A protein surface lined with aromatic rings and histidines poses a double problem: a binder has to cover greasy faces while finding partners for the polar groups between them. The target here, a ParB/Sulfiredoxin domain-containing protein from the Parcubacteria group, offers such a site, with lysines and an arginine adding charge. The binder is a 72-residue miniprotein.

Target sequence: MENLEFIKSLTQEEVFETWRKGEENIEHWKTFWESKGYKSWEEWRRTTHKTLFEKPLKWGLYTVSDPLITIPEWRGGMFHSWNKWFYVNFPEKPPKLKDLLTHPGVQNHWYVREIAHNFKDVETTLMATRLLNDTINIAEGIHRACAITLMAHEKINLNAKILVMLADWPNQEPPKLGNWDNK

Starting binder: MTREEILEELLKYFYKEAKENDEEFTMDFLNGSIYEYSAKNGLDFSPKDYQELSDFIRKNPKKYFGREIYFY

In silico complex, binder last:
């Protein structure tokens, strides 16, 4: 049995709306994307996640059963910045989150640790892709996913309900996310 | 080395990386740079060291970069 319990199908617009509600009105993000010349949160995020959203995908919403067991076995996302800073010495990229946590820059990452030690949310929703080889790679929420992996490692209880918006991804390679085209 | 000396060297490293790679000043860039500095210099930074170094940099952006910068 997979540790994912299907809730419902999602349209791509429902995925964006869920993501938008959690992020659009965060002042420092708005300051950031306005300073880059974007007209909206959506324009910004359609740019950063273009490879994920440029063609229609099959999305589902799932509950993650036993997230402290399940999520550490998932893989990071192919974010340009994470590939540059954290993945360089791993034989497989992106690595499994449990292996990624062995990197001191991830394990000691102040934001990852803040989430892990002060996890307040009753519920949180991640975004991920299921690749053709059935591996699951993060597409949004990498800091929360690393924090949950750290909580498993440090044996910290997780009381939150963890959901994932999961796309069926048509390739063996995960989508490239972030600023790959400008380099 | 004193904490202040480490901070000054780390800021030089951040500035060099940002200038050469046109990097956005993100929390991931900050933590990645602290790791690379520690590895290059044979230092073993604790979680508290990462917190303290990142706090100095995050809380003083005008002092070190001449403008406001948001690490998020």
């Amino acid at each position: 049995m997979e540790n994912l319990e299907f809730i419902k199908s999602l349209t791509q617009e429902e995925v964006f709306e869920t993501w938008r509600k959690g992020e659009e009105n965060i002042e420092h993000w708005k300051t950031f994307w306005e300073s880059k010349g974007y007209k909206s949160w959506e324009e910004w995020r359609r740019t950063t996640h273009k490879t994920l959203f440029e063609k229609p995908l099959k999305w589902g919403l799932y509950t993650v059963s036993d997230p402290l067991i399940t999520i550490p076995e998932w893989r990071g996302g192919m974010f340009h910045s994470w590939n540059k800073w954290f993945y360089v010495n791993f034989p497989e990229k992106p690595p499994k989150l449990k292996d990624l946590l062995t990197h001191p820059g991830v394990q000691n990452h102040w934001y990852v640790r803040e989430i892990a030690h002060n996890f307040k949310d009753v519920e949180t929703t991640l975004m991920a892709t299921r690749l053709l080889n059935d591996t699951i790679n993060i597409a949004e929420g990498i800091h929360r996913a690393c924090a949950i992996t750290l909580m498993a490692h440090e044996k910290i209880n997780l009381n939150a309900k963890i959901l994932v918006m999961l796309a069926d991804w048509p390739n063996q390679e995960p989508p490239k996310l972030g600023n790959w085209d400008n380099k | 080395m004193t904490r202040e000396e480490i901070l000054e060297e780390l800021l030089k490293y951040f500035y060099k990386e940002a200038k050469e790679n046109d990097e956005e000043f993100t929390m991931d860039f900050l933590n990645g740079s602290i790791y690379e500095y520690s590895a290059k210099n044979g230092l073993d930074f604790s979680p508290k060291d990462y917190q303290e170094l990142s706090d100095f940099i995050r809380k003083n952006p005008k002092k070190y970069f001449g403008r406001e910068i948001y690490f998020y």

All structures and binding outcomes described here are computer predictions, not measurements. Each design applies a few swaps to the binder's parent sequence, the best so far, and the swaps are carried forward only if the design is predicted to bind better.

Binding to the target under E23->L/F45->H/P47->T is predicted to be impaired. In a binder loop, E23 forms a salt bridge with target K84; leucine cannot, and rests on target W85 instead. Binder H45 makes no lasting contact, while T47, in helix 3, adds a hydrogen bond to target N108. The lost charge pair may outweigh that bond.

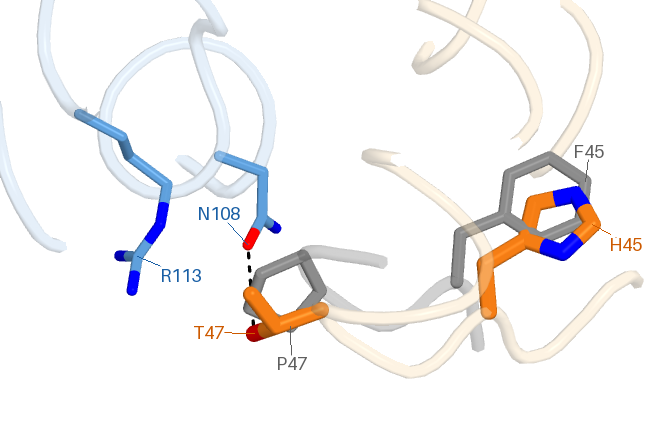
P47->T and F45->H near target N108 and R113, with old side chains gray, new ones orange and target residues blue. These views use one predicted model apiece and draw its polar contacts as dashes; the discussion ignores those that don't recur across predictions.

Relative to the parent sequence, N21->S/L30->Y/Y35->R is predicted to bind worse. At the end of binder helix 1, residue 21 loses a backbone hydrogen bond to target K183. In helix 2, neither side chain at 30 holds onto the target, and R35 keeps the tyrosine's contacts with target H103 and P104 while adding G105. An aromatic ring may suit that patch better than a flexible cation.

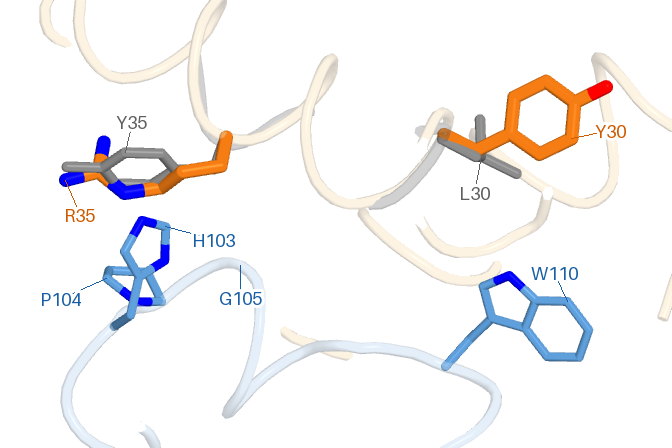
Y35->R and L30->Y with target H103, P104, G105 and W110.

In the E23->K/E36->K/Y50->F variant, predicted recognition of the target is poorer than in the parent. Reversing the charge at binder 23 again removes the salt bridge to target K84, a plausible cost. The binder's new K36 still lies on target W85. In helix 3, F50 lacks the tyrosine's hydroxyl and shifts from target G105 to P104, keeping N108.

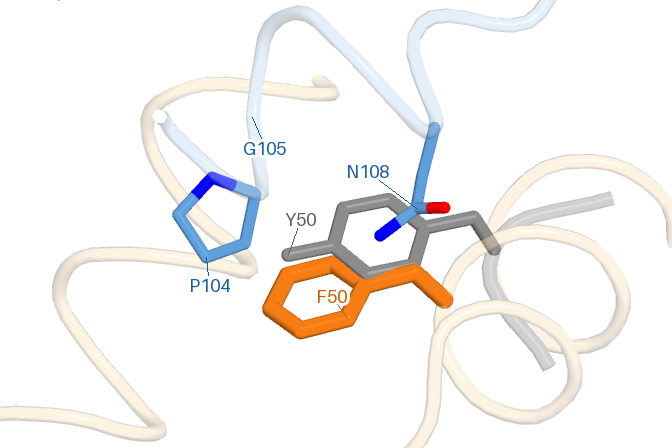
Y50->F beside target P104, G105 and N108.

D28->L/F29->M/Y35->M is a large predicted loss for binding. The complex has no reliable modelled arrangement, so only the old contacts offer clues. Binder D28 hydrogen-bonds to target W82, H109 and H143, which leucine's side chain cannot do. The two methionines replace rings that lay against target W85 and the H103/P104 patch. Any of these helix 2 changes could be responsible.

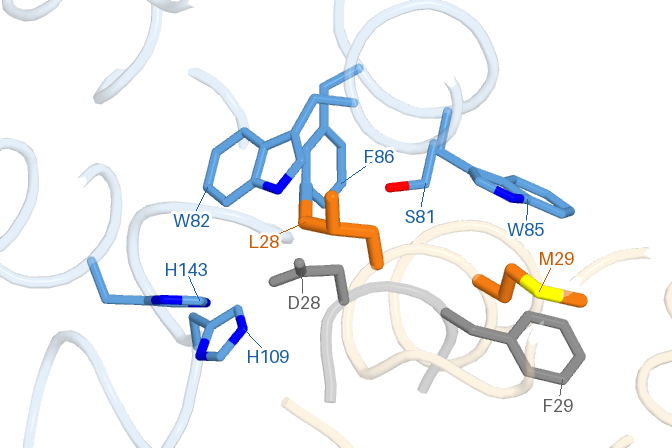
D28->L and F29->M with target W82, W85, F86, H109 and H143.

For E23->M/D28->F, predicted affinity goes down. Methionine gives up the salt bridge to target K84, and binder F28 finds no stable partner. Nearby, binder N31 loses its hydrogen bonds to target H109 and the W110 backbone, suggesting that the bulky ring disturbs its neighbours.

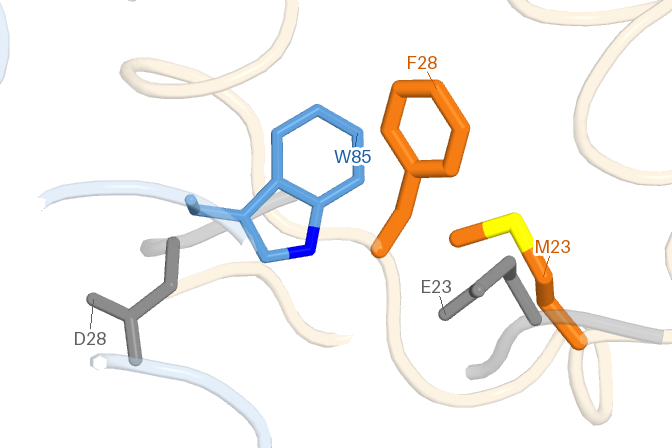
D28->F and E23->M with target W85, the old binder overlaid on the new pose.

The expected consequence of P47->T/Y72->V is strengthened binding. Threonine supplies a hydroxyl that proline lacks, and hydrogen-bonds to target N108 while staying against R113. At the binder's C-terminus, the compact valine trades target H28 for F32 and keeps W29, a sensible nonpolar match. Either swap may drive the gain, and both enter the parent sequence.

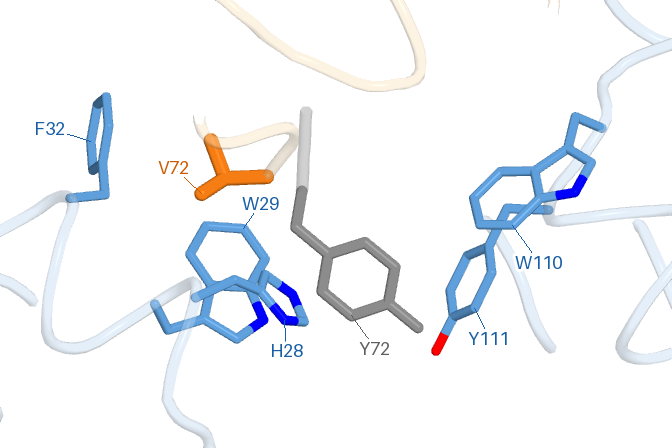
Y72->V among target H28, W29 and F32.

Binding under G32->L/E36->R is predicted to be preserved. In binder helix 2, leucine reaches target W85 and F86, which glycine only grazed, but R36 loses the glutamate's contact with W85. The effects may cancel, or both may be small. The parent stays.

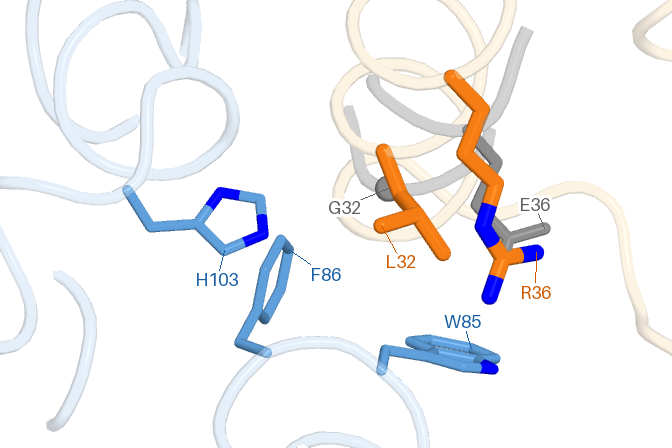
G32->L and E36->R near target W85, F86 and H103.

Relative to the parent, D28->S/Y70->F is expected to bind about the same. Binder S28 gives up all three of the aspartate's hydrogen bonds and makes one to target S81, while loop residue 70 moves from target T31 to S35. The aspartate's network thus appears replaceable, at least by a small polar residue.

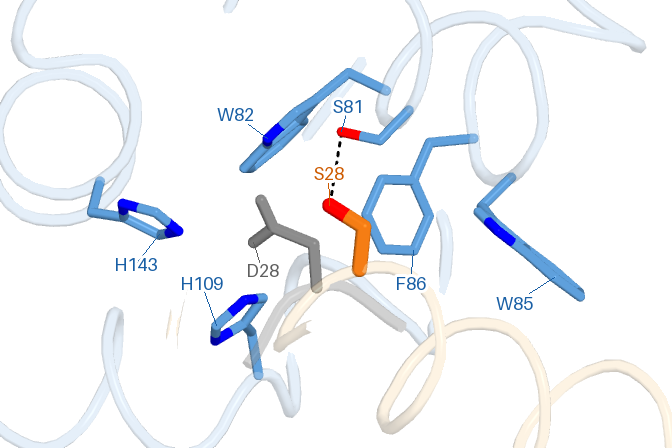
D28->S with target S81, W82, H109 and H143.

In the E24->Y/D28->A/E36->K variant, predicted recognition roughly equals that of the parent. Binder loop residue 24 exchanges a hydrogen bond to target N179 for contact with target F32 and K36, and position 36 of the binder remains on W85. A28 nestles among target S81, W82, W85 and F86 without hydrogen bonds, so fit may matter more there than polarity.

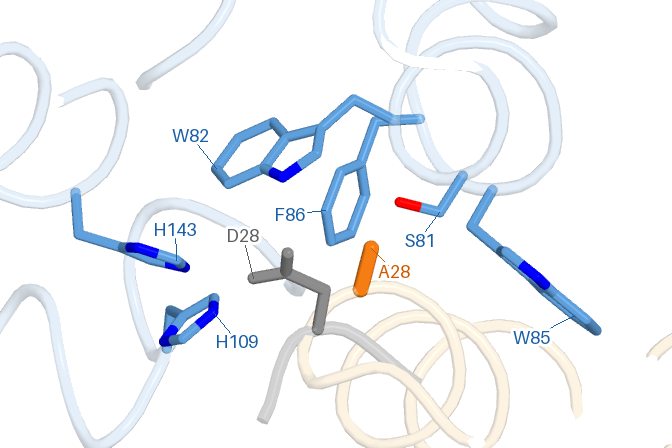
D28->A among target S81, W82, W85 and F86.

E36->K/R58->I is predicted to be binding-neutral. The lysine only brushes target W85. In binder helix 3, isoleucine lies on target W110 as arginine did, suggesting that this ring accepts a hydrocarbon neighbour as readily as a charged one. Binder D55 gains a hydrogen bond to W110, while binder N31 loses one to target H109.

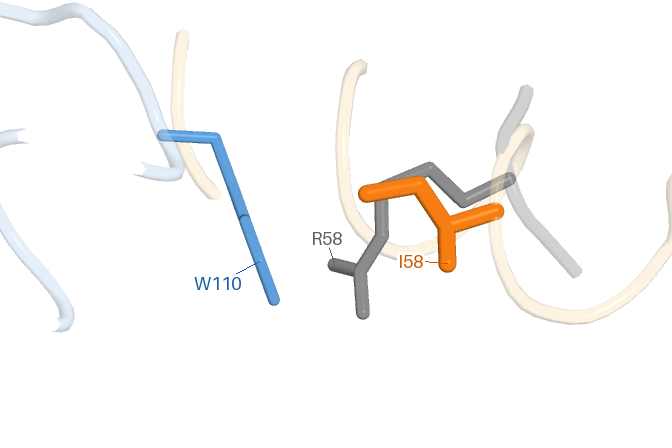
R58->I against target W110.

For D28->V/F29->D/Y50->E, predicted affinity drops sharply. No dependable pose emerges. Valine puts a branched side chain into the close quarters of binder 28, and carboxylates replace the rings that covered target W85 and P104/N108. Burying charge against such surfaces is generally costly, though the three effects cannot be separated.

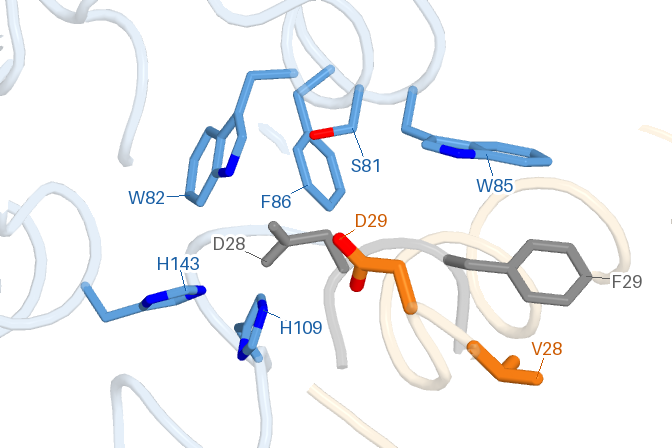
D28->V and F29->D, laid onto the earlier pose, with target W82, W85, F86 and H109.

The expected consequence of D28->K/N31->E/Y70->K is greatly weakened binding. Again the binder's placement is uncertain. A long cation replaces the aspartate that accepted hydrogen bonds from the target's tryptophan and histidines, and glutamate lacks the donor group of binder N31, which bonded to target H109 and the W110 backbone. Binder 70 also loses the ring that touched target T31.

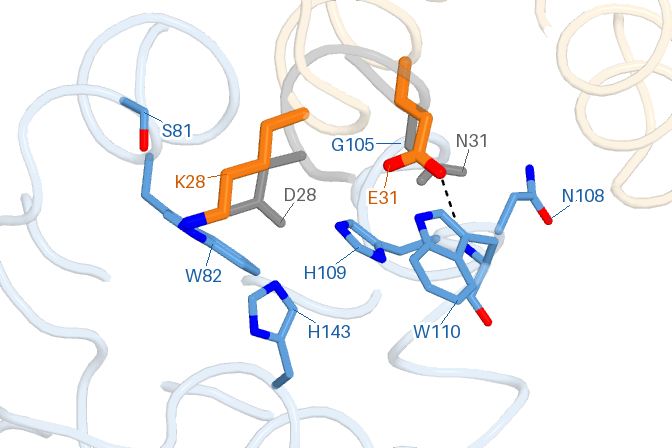
D28->K and N31->E with target W82, H109, W110 and H143.

Binding under D28->G/V72->G is predicted to be essentially preserved. Both glycines make only glancing contact, at 28 with target S81, W85 and F86, and at 72 with target H28, W29 and F32. Binder T26 picks up a hydrogen bond to target S81, perhaps compensating. Neither original side chain seems indispensable.

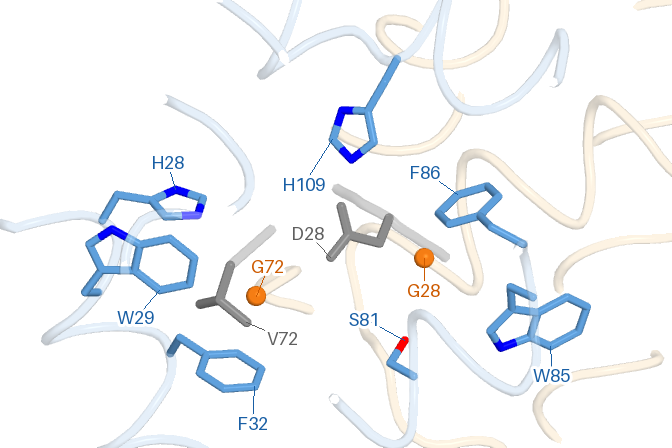
D28->G and V72->G with target W29, F32, S81, W85 and F86.

Relative to the parent, F29->I/Y50->L/D55->N is predicted to bind far worse. Binder I29 still meets target W85, L50 keeps target N108 but loses P104, and N55 hardly reaches target W110. Binder N31 also loses its hydrogen bond to target H109. These modest changes do not fully explain so large a fall; flat rings may provide a fit that branched chains cannot.

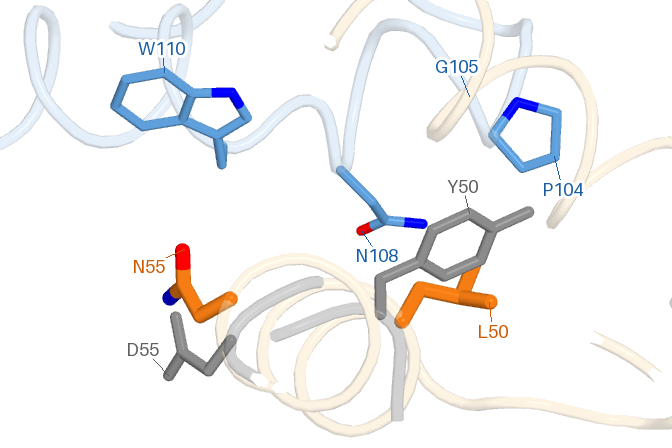
Y50->L and D55->N with target P104, N108 and W110.

In the D22->N/N31->S/F71->I variant, predicted recognition is improved over the parent. The shorter S31 in binder helix 2 replaces the asparagine's hydrogen bonds with one to the backbone of target G105, and fits against F86, G105 and H109. Binder Q51 now bonds to the target N108 backbone and touches W110. Loop residues 22 and 71 make little or no contact, so serine is the likeliest contributor, though it is not tested alone. All three swaps are kept.

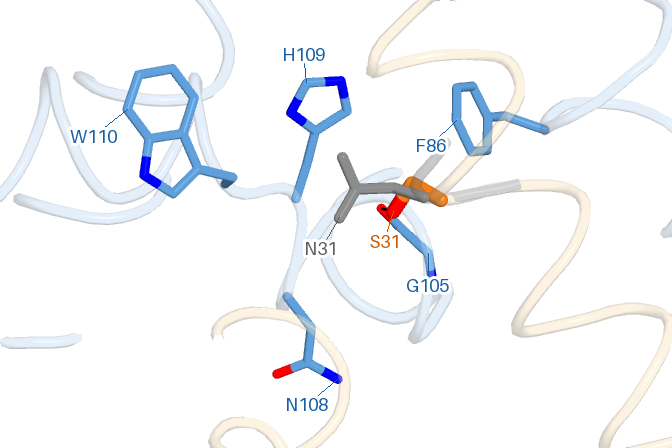
N31->S with target F86, G105, H109 and W110.

E24->D/E36->R/E68->T is a predicted gain for binding. Binder D24 stays against target F32 and forms a salt bridge with target K36, its shorter side chain perhaps placing the charge better. Binder R36 lies on target W85, where binder N21 and E23 also gain contacts, and T68 stays clear of the target. The three swaps join the parent sequence together.

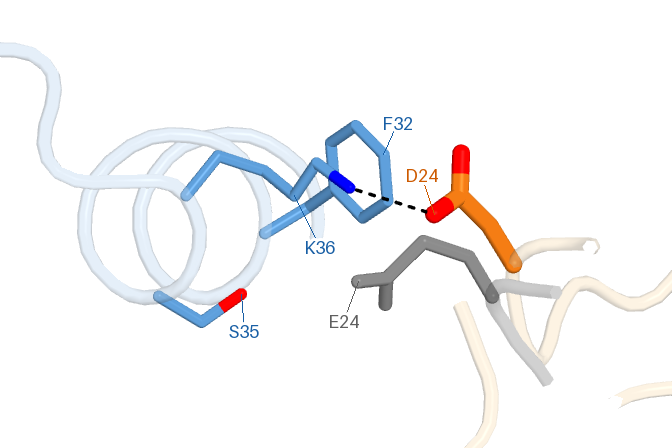
E24->D beside target F32, S35 and K36.

For N21->T/Y50->K, predicted affinity falls steeply. Binder T21 keeps its contact with target W85 and adds a backbone hydrogen bond to K84. Binder K50 holds target N108 but leaves P104, and Q51 loses its bond to the N108 backbone. Removing the tyrosine ring looks the more damaging change.

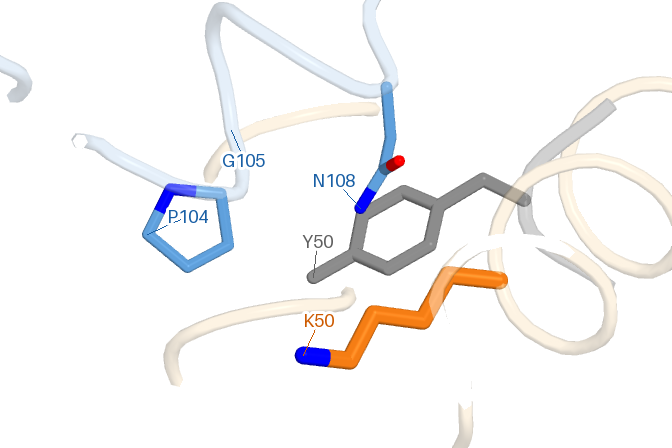
Y50->K near target P104, G105 and N108.

The expected consequence of Y50->K/V72->M is much weaker binding. Methionine retains the valine's contacts with target W29 and F32, while the lysine again loses target P104 and binder Q51 again loses its hydrogen bond. The same pattern with a different companion swap strengthens the case against lysine at 50.

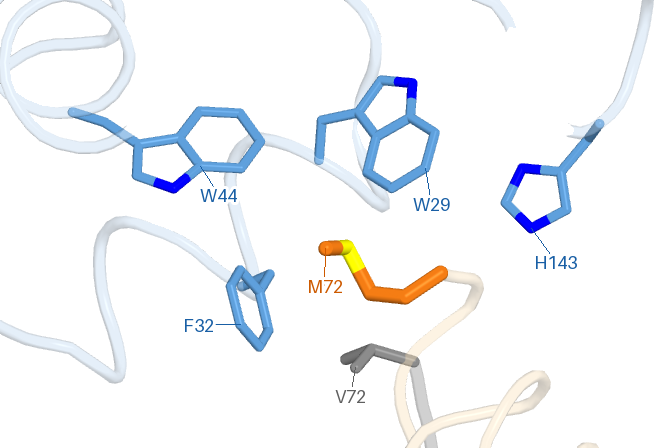
V72->M with target W29 and F32, the old binder overlaid on the new pose.

The best design overall carries D22->N/E24->D/N31->S/E36->R/P47->T/E68->T/F71->I/Y72->V. It is predicted to bind far better than the starting sequence, with a confidently modelled interface.

Final binder: MTREEILEELLKYFYKEAKENNEDFTMDFLSGSIYRYSAKNGLDFSTKDYQELSDFIRKNPKKYFGRTIYIV

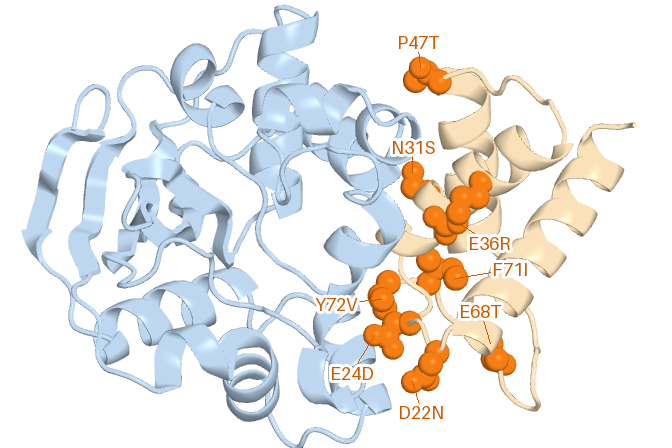
The final complex, with the target pale blue, the binder pale orange and side chains that differ from the start as orange spheres.

For this target, the predictions favor a binder that keeps its aromatic rings: F29 on target W85, Y50 on target P104 and N108, and, on thinner evidence, Y35 on target H103 and P104. Every design replacing one of them is predicted to fare worse, although always alongside other swaps. Binder M27, S54 and R58 cover target W110, with isoleucine tolerated at 58, and V72 provides a nonpolar contact with target W29 and F32.

Between these patches, the predictions favor short polar side chains: binder S31 bonding to the target G105 backbone, and T47, supported by Q51, bonding to target N108. Binder 28 appears to need a small residue, either aspartate for target W82, H109 and H143, or serine, alanine or glycine. Acidic residues at binder 23 and 24 pair with target K84 and K36, whereas binder 36 accepts either charge. The changes to avoid are long or branched side chains at 28, loss of the acid at 23, and aliphatic or charged replacements at 29 and 50.